# A minibinder against a DUF2493 domain-containing protein

The surface covered by this binder is formed by a helix, neighbouring strands and a loop on a DUF2493 domain-containing protein from Bacillota. It mixes aromatic and aliphatic side chains with polar and charged ones. The binder is a helical miniprotein of 89 residues. Every structure and outcome here comes from computational prediction, and no binding has been measured.

Target sequence: MKVAVIGSRSITNIDIERYLPKGITLLITGGAVGIDTIAEKYADRKRIKKQIFFPDYGRYGKSAPLMRNKLIVDNADIVIAIWDGVSTGTNYTVKYAERIGKPFELHIV

Starting binder: QQQQQRRAELEASLEEIERKLPPRHRRYFRQLLRFSRRHPHAGRRAHRRFAERVARRAPPGDKFVVFMLAMIIYNERRRILGPSAEDDQ

At the start, the binder's fourth helix lays Phe64, Phe67, Met68, Met71 and Ile72 across a patch that includes target Trp83, Val94, Phe104, Leu106 and Ile108. From its third helix, Arg44 and Arg48 form salt bridges with target Glu98. Each variant is built from and compared with the current lead, the best design so far.

## Arg19Gly and Asn75Ser

Binder Arg19, in helix 1, has no persistent target contact, while Asn75, in helix 4, only grazes target Phe104, Glu105 and Leu106. Mutating both brings a large predicted gain, and the variant becomes the current lead.

Ser75 rests against target Glu105 and hydrogen-bonds to the Leu106 backbone. Binder Met71, Tyr74 and Arg79 gain contacts with target Val94, Phe104 and Glu105, respectively. The short serine probably lets the helix settle against the strand, although Gly19 may also contribute.

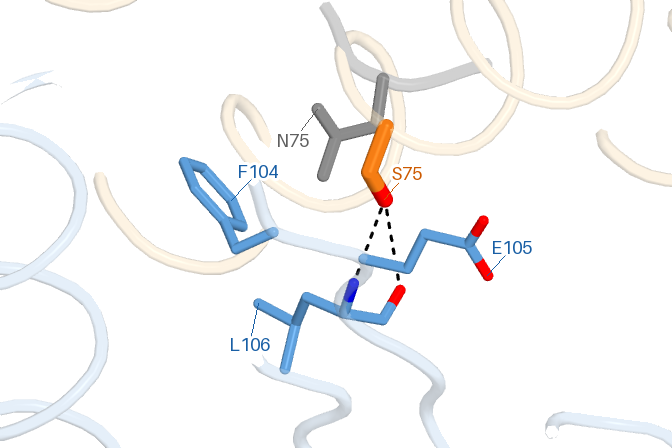
Asn75Ser beside target Phe104, Glu105 and Leu106, with the old side chain gray, the new one orange and target residues blue. Here and below, any dashes link polar atoms that lie close in one sampled model; only those that persist from model to model count as bonds in the text.

## Arg44Thr and Arg48Lys

Both binder arginines pair with target Glu98, and Arg44 also hydrogen-bonds to its backbone. The variant is inferior by the score and is set aside. Lys48 keeps a salt bridge, but Thr44 lies against target Phe104 instead, so a reduced hold on Glu98 is a plausible cause.

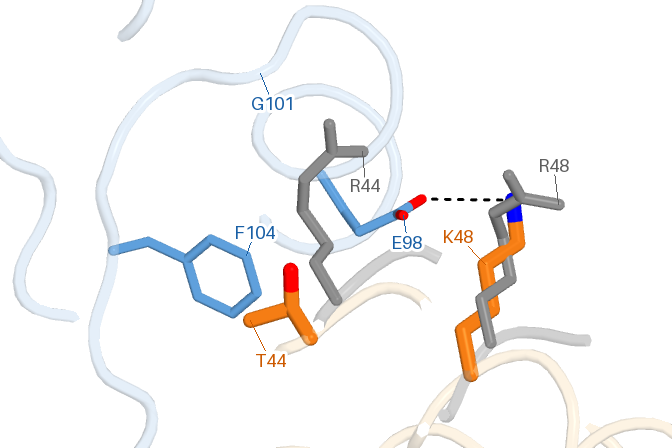
Arg44Thr and Arg48Lys near target Glu98, Gly101 and Phe104.

## Arg45Leu and Phe67Trp

Binder Arg45, in helix 3, has no regular target partner, and Phe67 leans on target Val94 and Lys95. A large predicted loss follows, leaving the lead unchanged. Trp67 also reaches target Glu98, but binder Met68 and Met71 lose Val94. The larger ring may displace its neighbours, or Leu45 may disturb the binder itself.

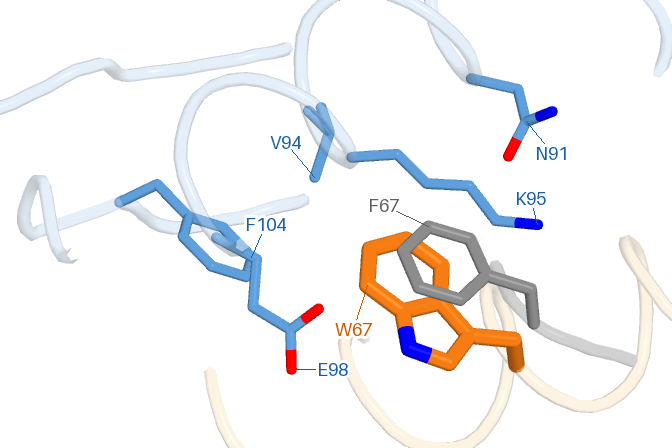
Phe67Trp with target Val94, Lys95 and Glu98.

## Glu9Ala and Met71Arg

Binder Glu9, in helix 1, makes no lasting target contact, whereas Met71 sits against target Val94, Glu98 and Phe104. By the score, this pair is inferior, and it is dropped. Arg71 hydrogen-bonds to target Asn91 and pairs with Glu98, while binder Arg48 loses its own bridge. The new charge seems to compete for an existing partner while giving up nonpolar contact with Val94.

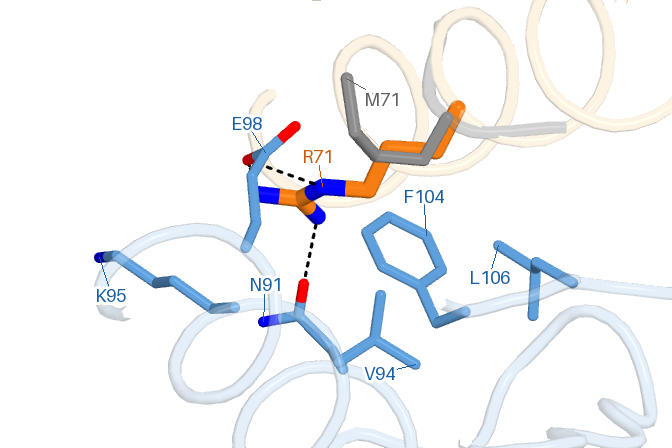
Met71Arg among target Asn91, Val94, Glu98 and Phe104.

## Phe67Arg and Met68Phe

Binder Phe67 covers target Val94 and Lys95, and Met68 nestles among Trp83, Thr90, Asn91, Val94 and Leu106. The predicted loss is large, and neither mutation is kept. The binder cannot be placed reliably, so its new contacts are unknown. A charge and a rigid ring may both fit poorly in this largely nonpolar centre.

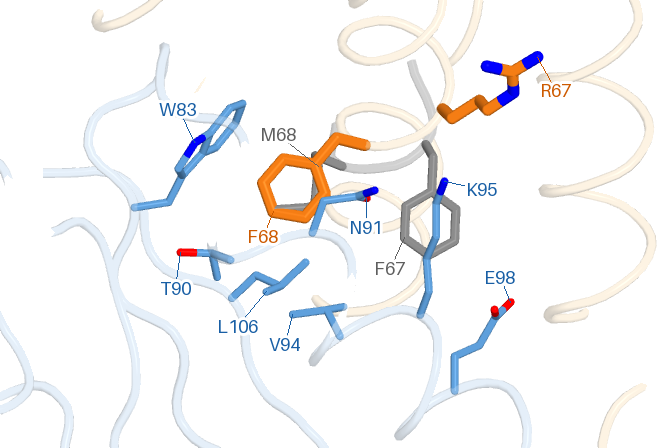
Phe67Arg and Met68Phe with target Trp83, Val94, Lys95 and Leu106.

## Phe64Ile and Tyr74Ile

In binder helix 4, Phe64 touches target Trp83, Val86, Thr88 and Asn91, and Tyr74 touches Phe104. The variant scores about level with the current lead, which stays. Ile64 retains only Asn91, and Ile74 has no stable target contact, suggesting that neither ring is essential.

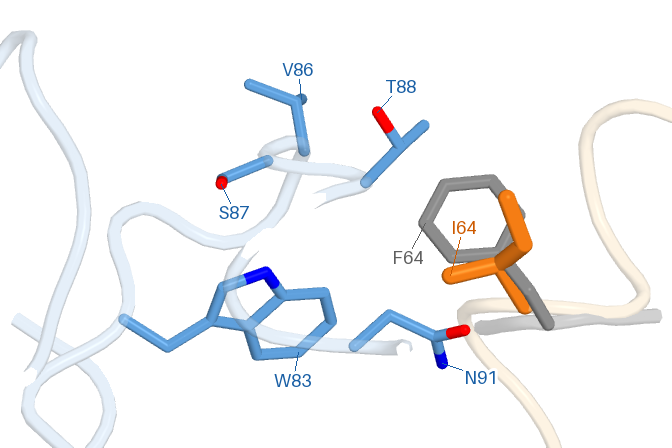
Phe64Ile beside target Trp83, Val86, Thr88 and Asn91.

## Phe67Trp and Ile72Leu

Binder Phe67 meets target Val94 and Lys95, while Ile72 meets Trp83, Leu106 and Ile108. The prediction is essentially unchanged, and the pair is not adopted. Trp67 adds target Glu98, and Leu72 trades Trp83 for His107. Tryptophan thus appears tolerable here, which casts suspicion on Arg45Leu in the earlier pairing, unless Leu72 compensates.

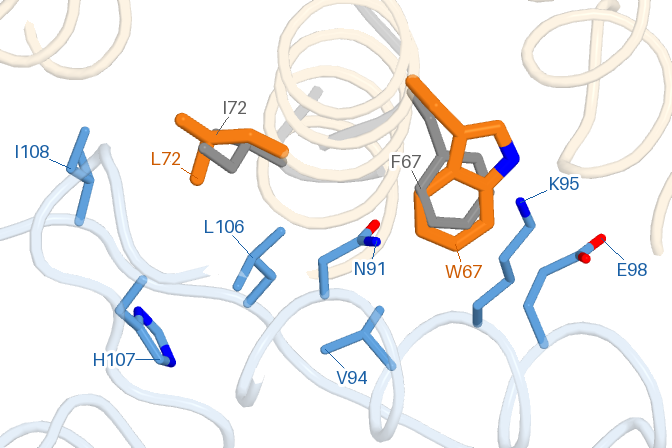
Phe67Trp and Ile72Leu with target Val94, Glu98, Leu106, His107 and Ile108.

## Lys20Ile and Phe67Glu

Binder Lys20, in helix 1, brushes target Ile108 and Val109, and Phe67 lies over Val94 and Lys95. The variant is far inferior by the score and is discarded. No dependable binding arrangement emerges. Glutamate at 67 would remove aromatic packing and put negative charge near target Glu98, a likely penalty, though Ile20 may share the blame.

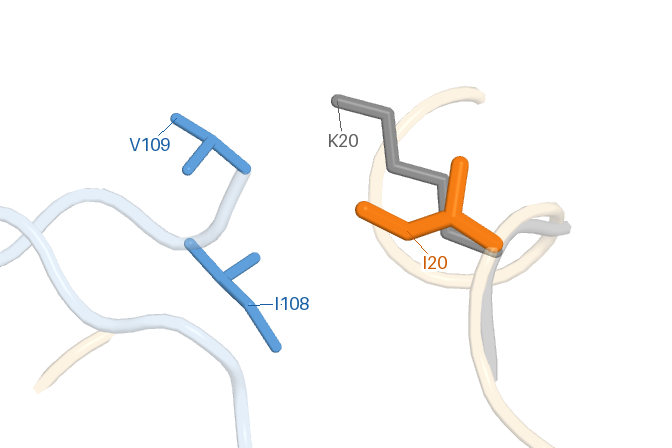
Lys20Ile near target Ile108 and Val109, with the variant overlaid on the earlier design's pose.

## Lys20Asp and Ser75His

Binder Lys20 skims the end of the target chain, while Ser75 bonds to the backbone of target Leu106. These mutations produce a large predicted loss, and the lead stands. The complex is too uncertain to read contacts from, but histidine may be too bulky for serine's place against the strand.

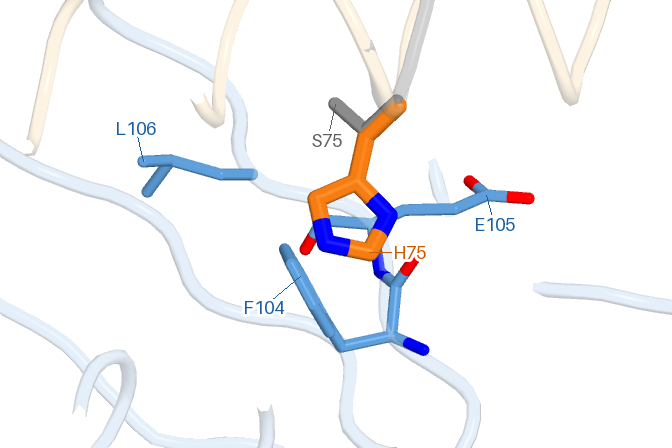
Ser75His near target Phe104, Glu105 and Leu106, with the variant overlaid on the earlier design's pose.

## Ile17Tyr and Met68Phe

Binder Ile17, in helix 1, contacts target Ile108, and Met68 occupies the site between Trp83, Val94 and Leu106. Far inferior by the score, this variant is not retained. Tyr17 hydrogen-bonds to target His107, but Phe68 lacks methionine's contacts with Thr90 and Asn91. Both variants carrying Phe68 fare badly, suggesting that a flexible chain fits this site better than a ring.

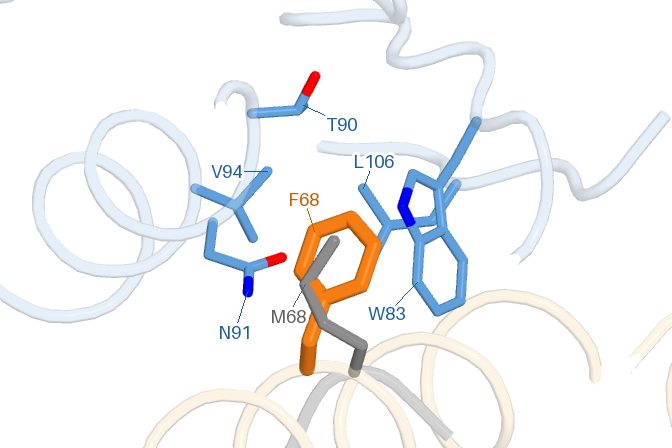
Met68Phe among target Trp83, Thr90, Asn91, Val94 and Leu106.

## Met71His and Ser75Ala

Binder Met71 spans target Val94, Glu98 and Phe104, and Ser75 engages Glu105 and the Leu106 backbone. The outcome is a large predicted loss, so the lead holds. The binder has no trustworthy placement. Alanine lacks serine's hydrogen-bonding hydroxyl, and histidine is more polar and less pliable than methionine; either could matter.

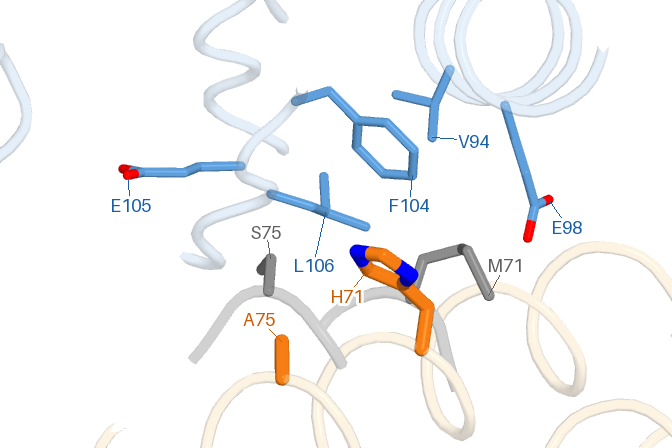
Met71His and Ser75Ala with target Val94, Phe104, Glu105 and Leu106.

## Phe64Thr and Phe67Trp

Binder Phe64 rests on target Trp83, Val86, Thr88 and Asn91, with Phe67 on Val94 and Lys95. The combination is inferior by the score and goes no further. Thr64 keeps only Asn91, while Trp67 extends to Glu98 and Phe104, and binder Arg44 loses its bond to the Glu98 backbone. Since isoleucine at 64 and tryptophan at 67 are tolerated in other pairings, threonine's polarity or this particular combination may be responsible.

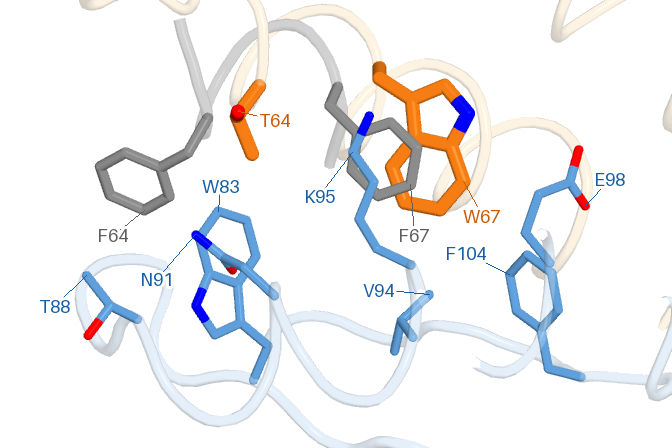
Phe64Thr and Phe67Trp near target Trp83, Asn91, Val94, Glu98 and Phe104.

## Ser75Thr and Arg79Tyr

Binder Ser75 and Arg79, both in helix 4, touch target Glu105, and the serine bonds to the Leu106 backbone. A large predicted loss rules the variant out. Thr75 contacts Phe104 and Glu105 without making that bond, and Tyr79 hardly reaches Glu105. Threonine's extra methyl may spoil the hydroxyl's approach, though the two mutations cannot be separated.

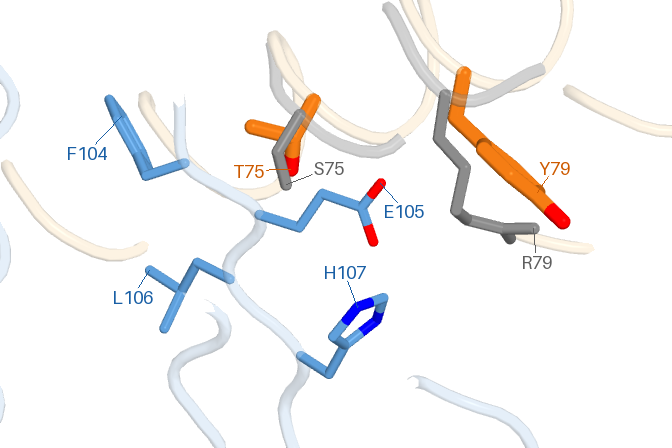
Ser75Thr and Arg79Tyr along target Phe104, Glu105, Leu106 and His107.

## Phe67Met and Glu76Asn

In binder helix 4, Phe67 contacts target Val94 and Lys95, and Glu76 hydrogen-bonds to His107. The score rates this variant far inferior, and the lead is retained. Met67 makes no sustained target contact, while Asn76 loses the hydrogen bond and only brushes Leu106. Giving up both interactions probably loosens the helix's hold.

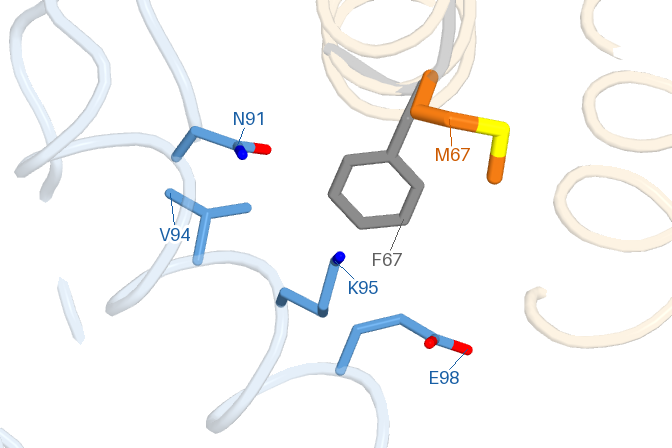
Phe67Met beside target Asn91, Val94, Lys95 and Glu98.

## His25Arg and Ile72Ala

Binder His25, in helix 2, has no consistent target contact, whereas Ile72 lies against target Trp83, Leu106 and Ile108. The variant is superior by the score and becomes the current lead.

The binder shifts on the target. Arg25 hydrogen-bonds to the backbone of target Gly85, and Ala72 keeps Leu106 and Ile108. Binder Lys20 and Leu21 gain target Val109 and Gly85, respectively, while Arg44 leaves Glu98 for Phe104. The small alanine may permit a new seating that Arg25 secures, but neither is tested alone.

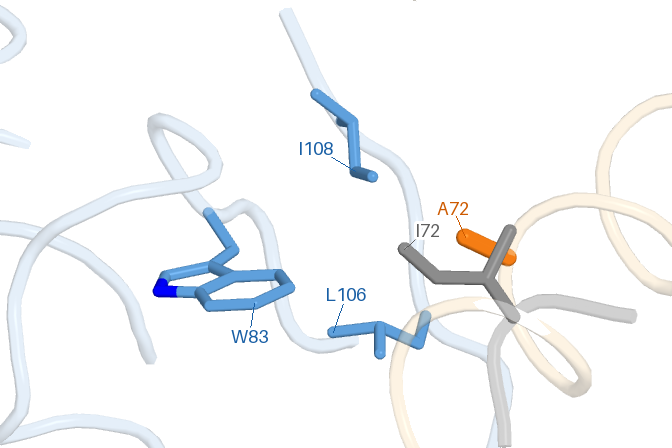
Ile72Ala with target Trp83, Leu106 and Ile108.

## Ile17Lys and Ala85Pro

Binder Ile17 touches target Ile108, and Ala85, in a binder loop, has no regular target contact. There is no clear predicted gain or loss, so the lead remains. Lys17 still lies against Ile108 and also bonds to its backbone, suggesting that lysine's long hydrocarbon stem can stand in for isoleucine.

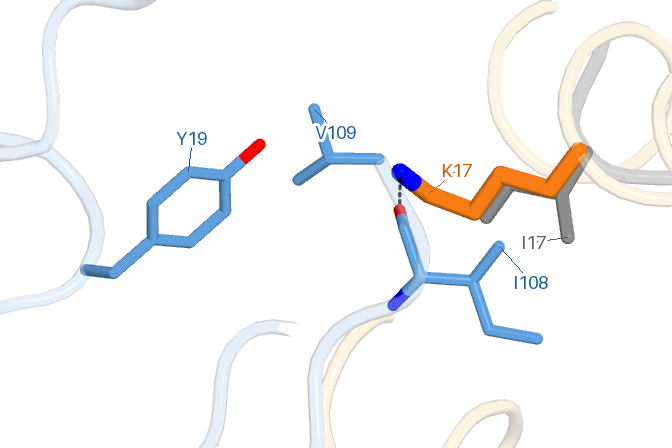
Ile17Lys near target Tyr19, Ile108 and Val109.

## The resulting design

The best design carries Arg19Gly, His25Arg, Ile72Ala and Asn75Ser. It is far superior to the starting binder by the score, and its interface is predicted with confidence.

Final binder: QQQQQRRAELEASLEEIEGKLPPRRRRYFRQLLRFSRRHPHAGRRAHRRFAERVARRAPPGDKFVVFMLAMAIYSERRRILGPSAEDDQ

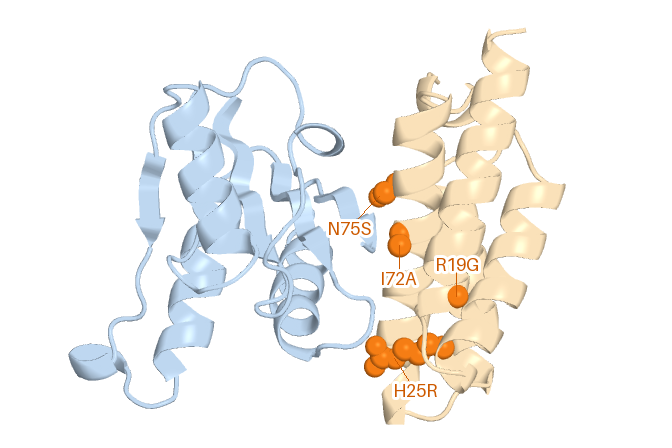
The final complex, with the target pale blue, the binder pale orange and side chains that differ from the start as orange spheres.

## What this target wants from a binder

The predictions favor a nonpolar helix face with a close polar contact to the target's strand, although paired mutations make each preference an inference. Flexible Met68 fits among target Trp83, Val94 and Leu106, while an aromatic residue at binder position 67 and methionine at 71 cover Phe104. Serine at 75 supplies a compact hydroxyl for the target Leu106 backbone.

Around this core, the predictions favor alanine at binder position 72 together with arginine at 25, which reaches target Gly85. Every lead keeps binder Arg48 paired with target Glu98, and Arg44 and Glu76 appear worth retaining. Binder positions 17, 64 and 74 accept some change.

The changes to avoid, as modelled, are charge or methionine at 67, phenylalanine at 68, arginine or histidine at 71, and anything at 75 that is bulkier than serine or lacks its hydroxyl.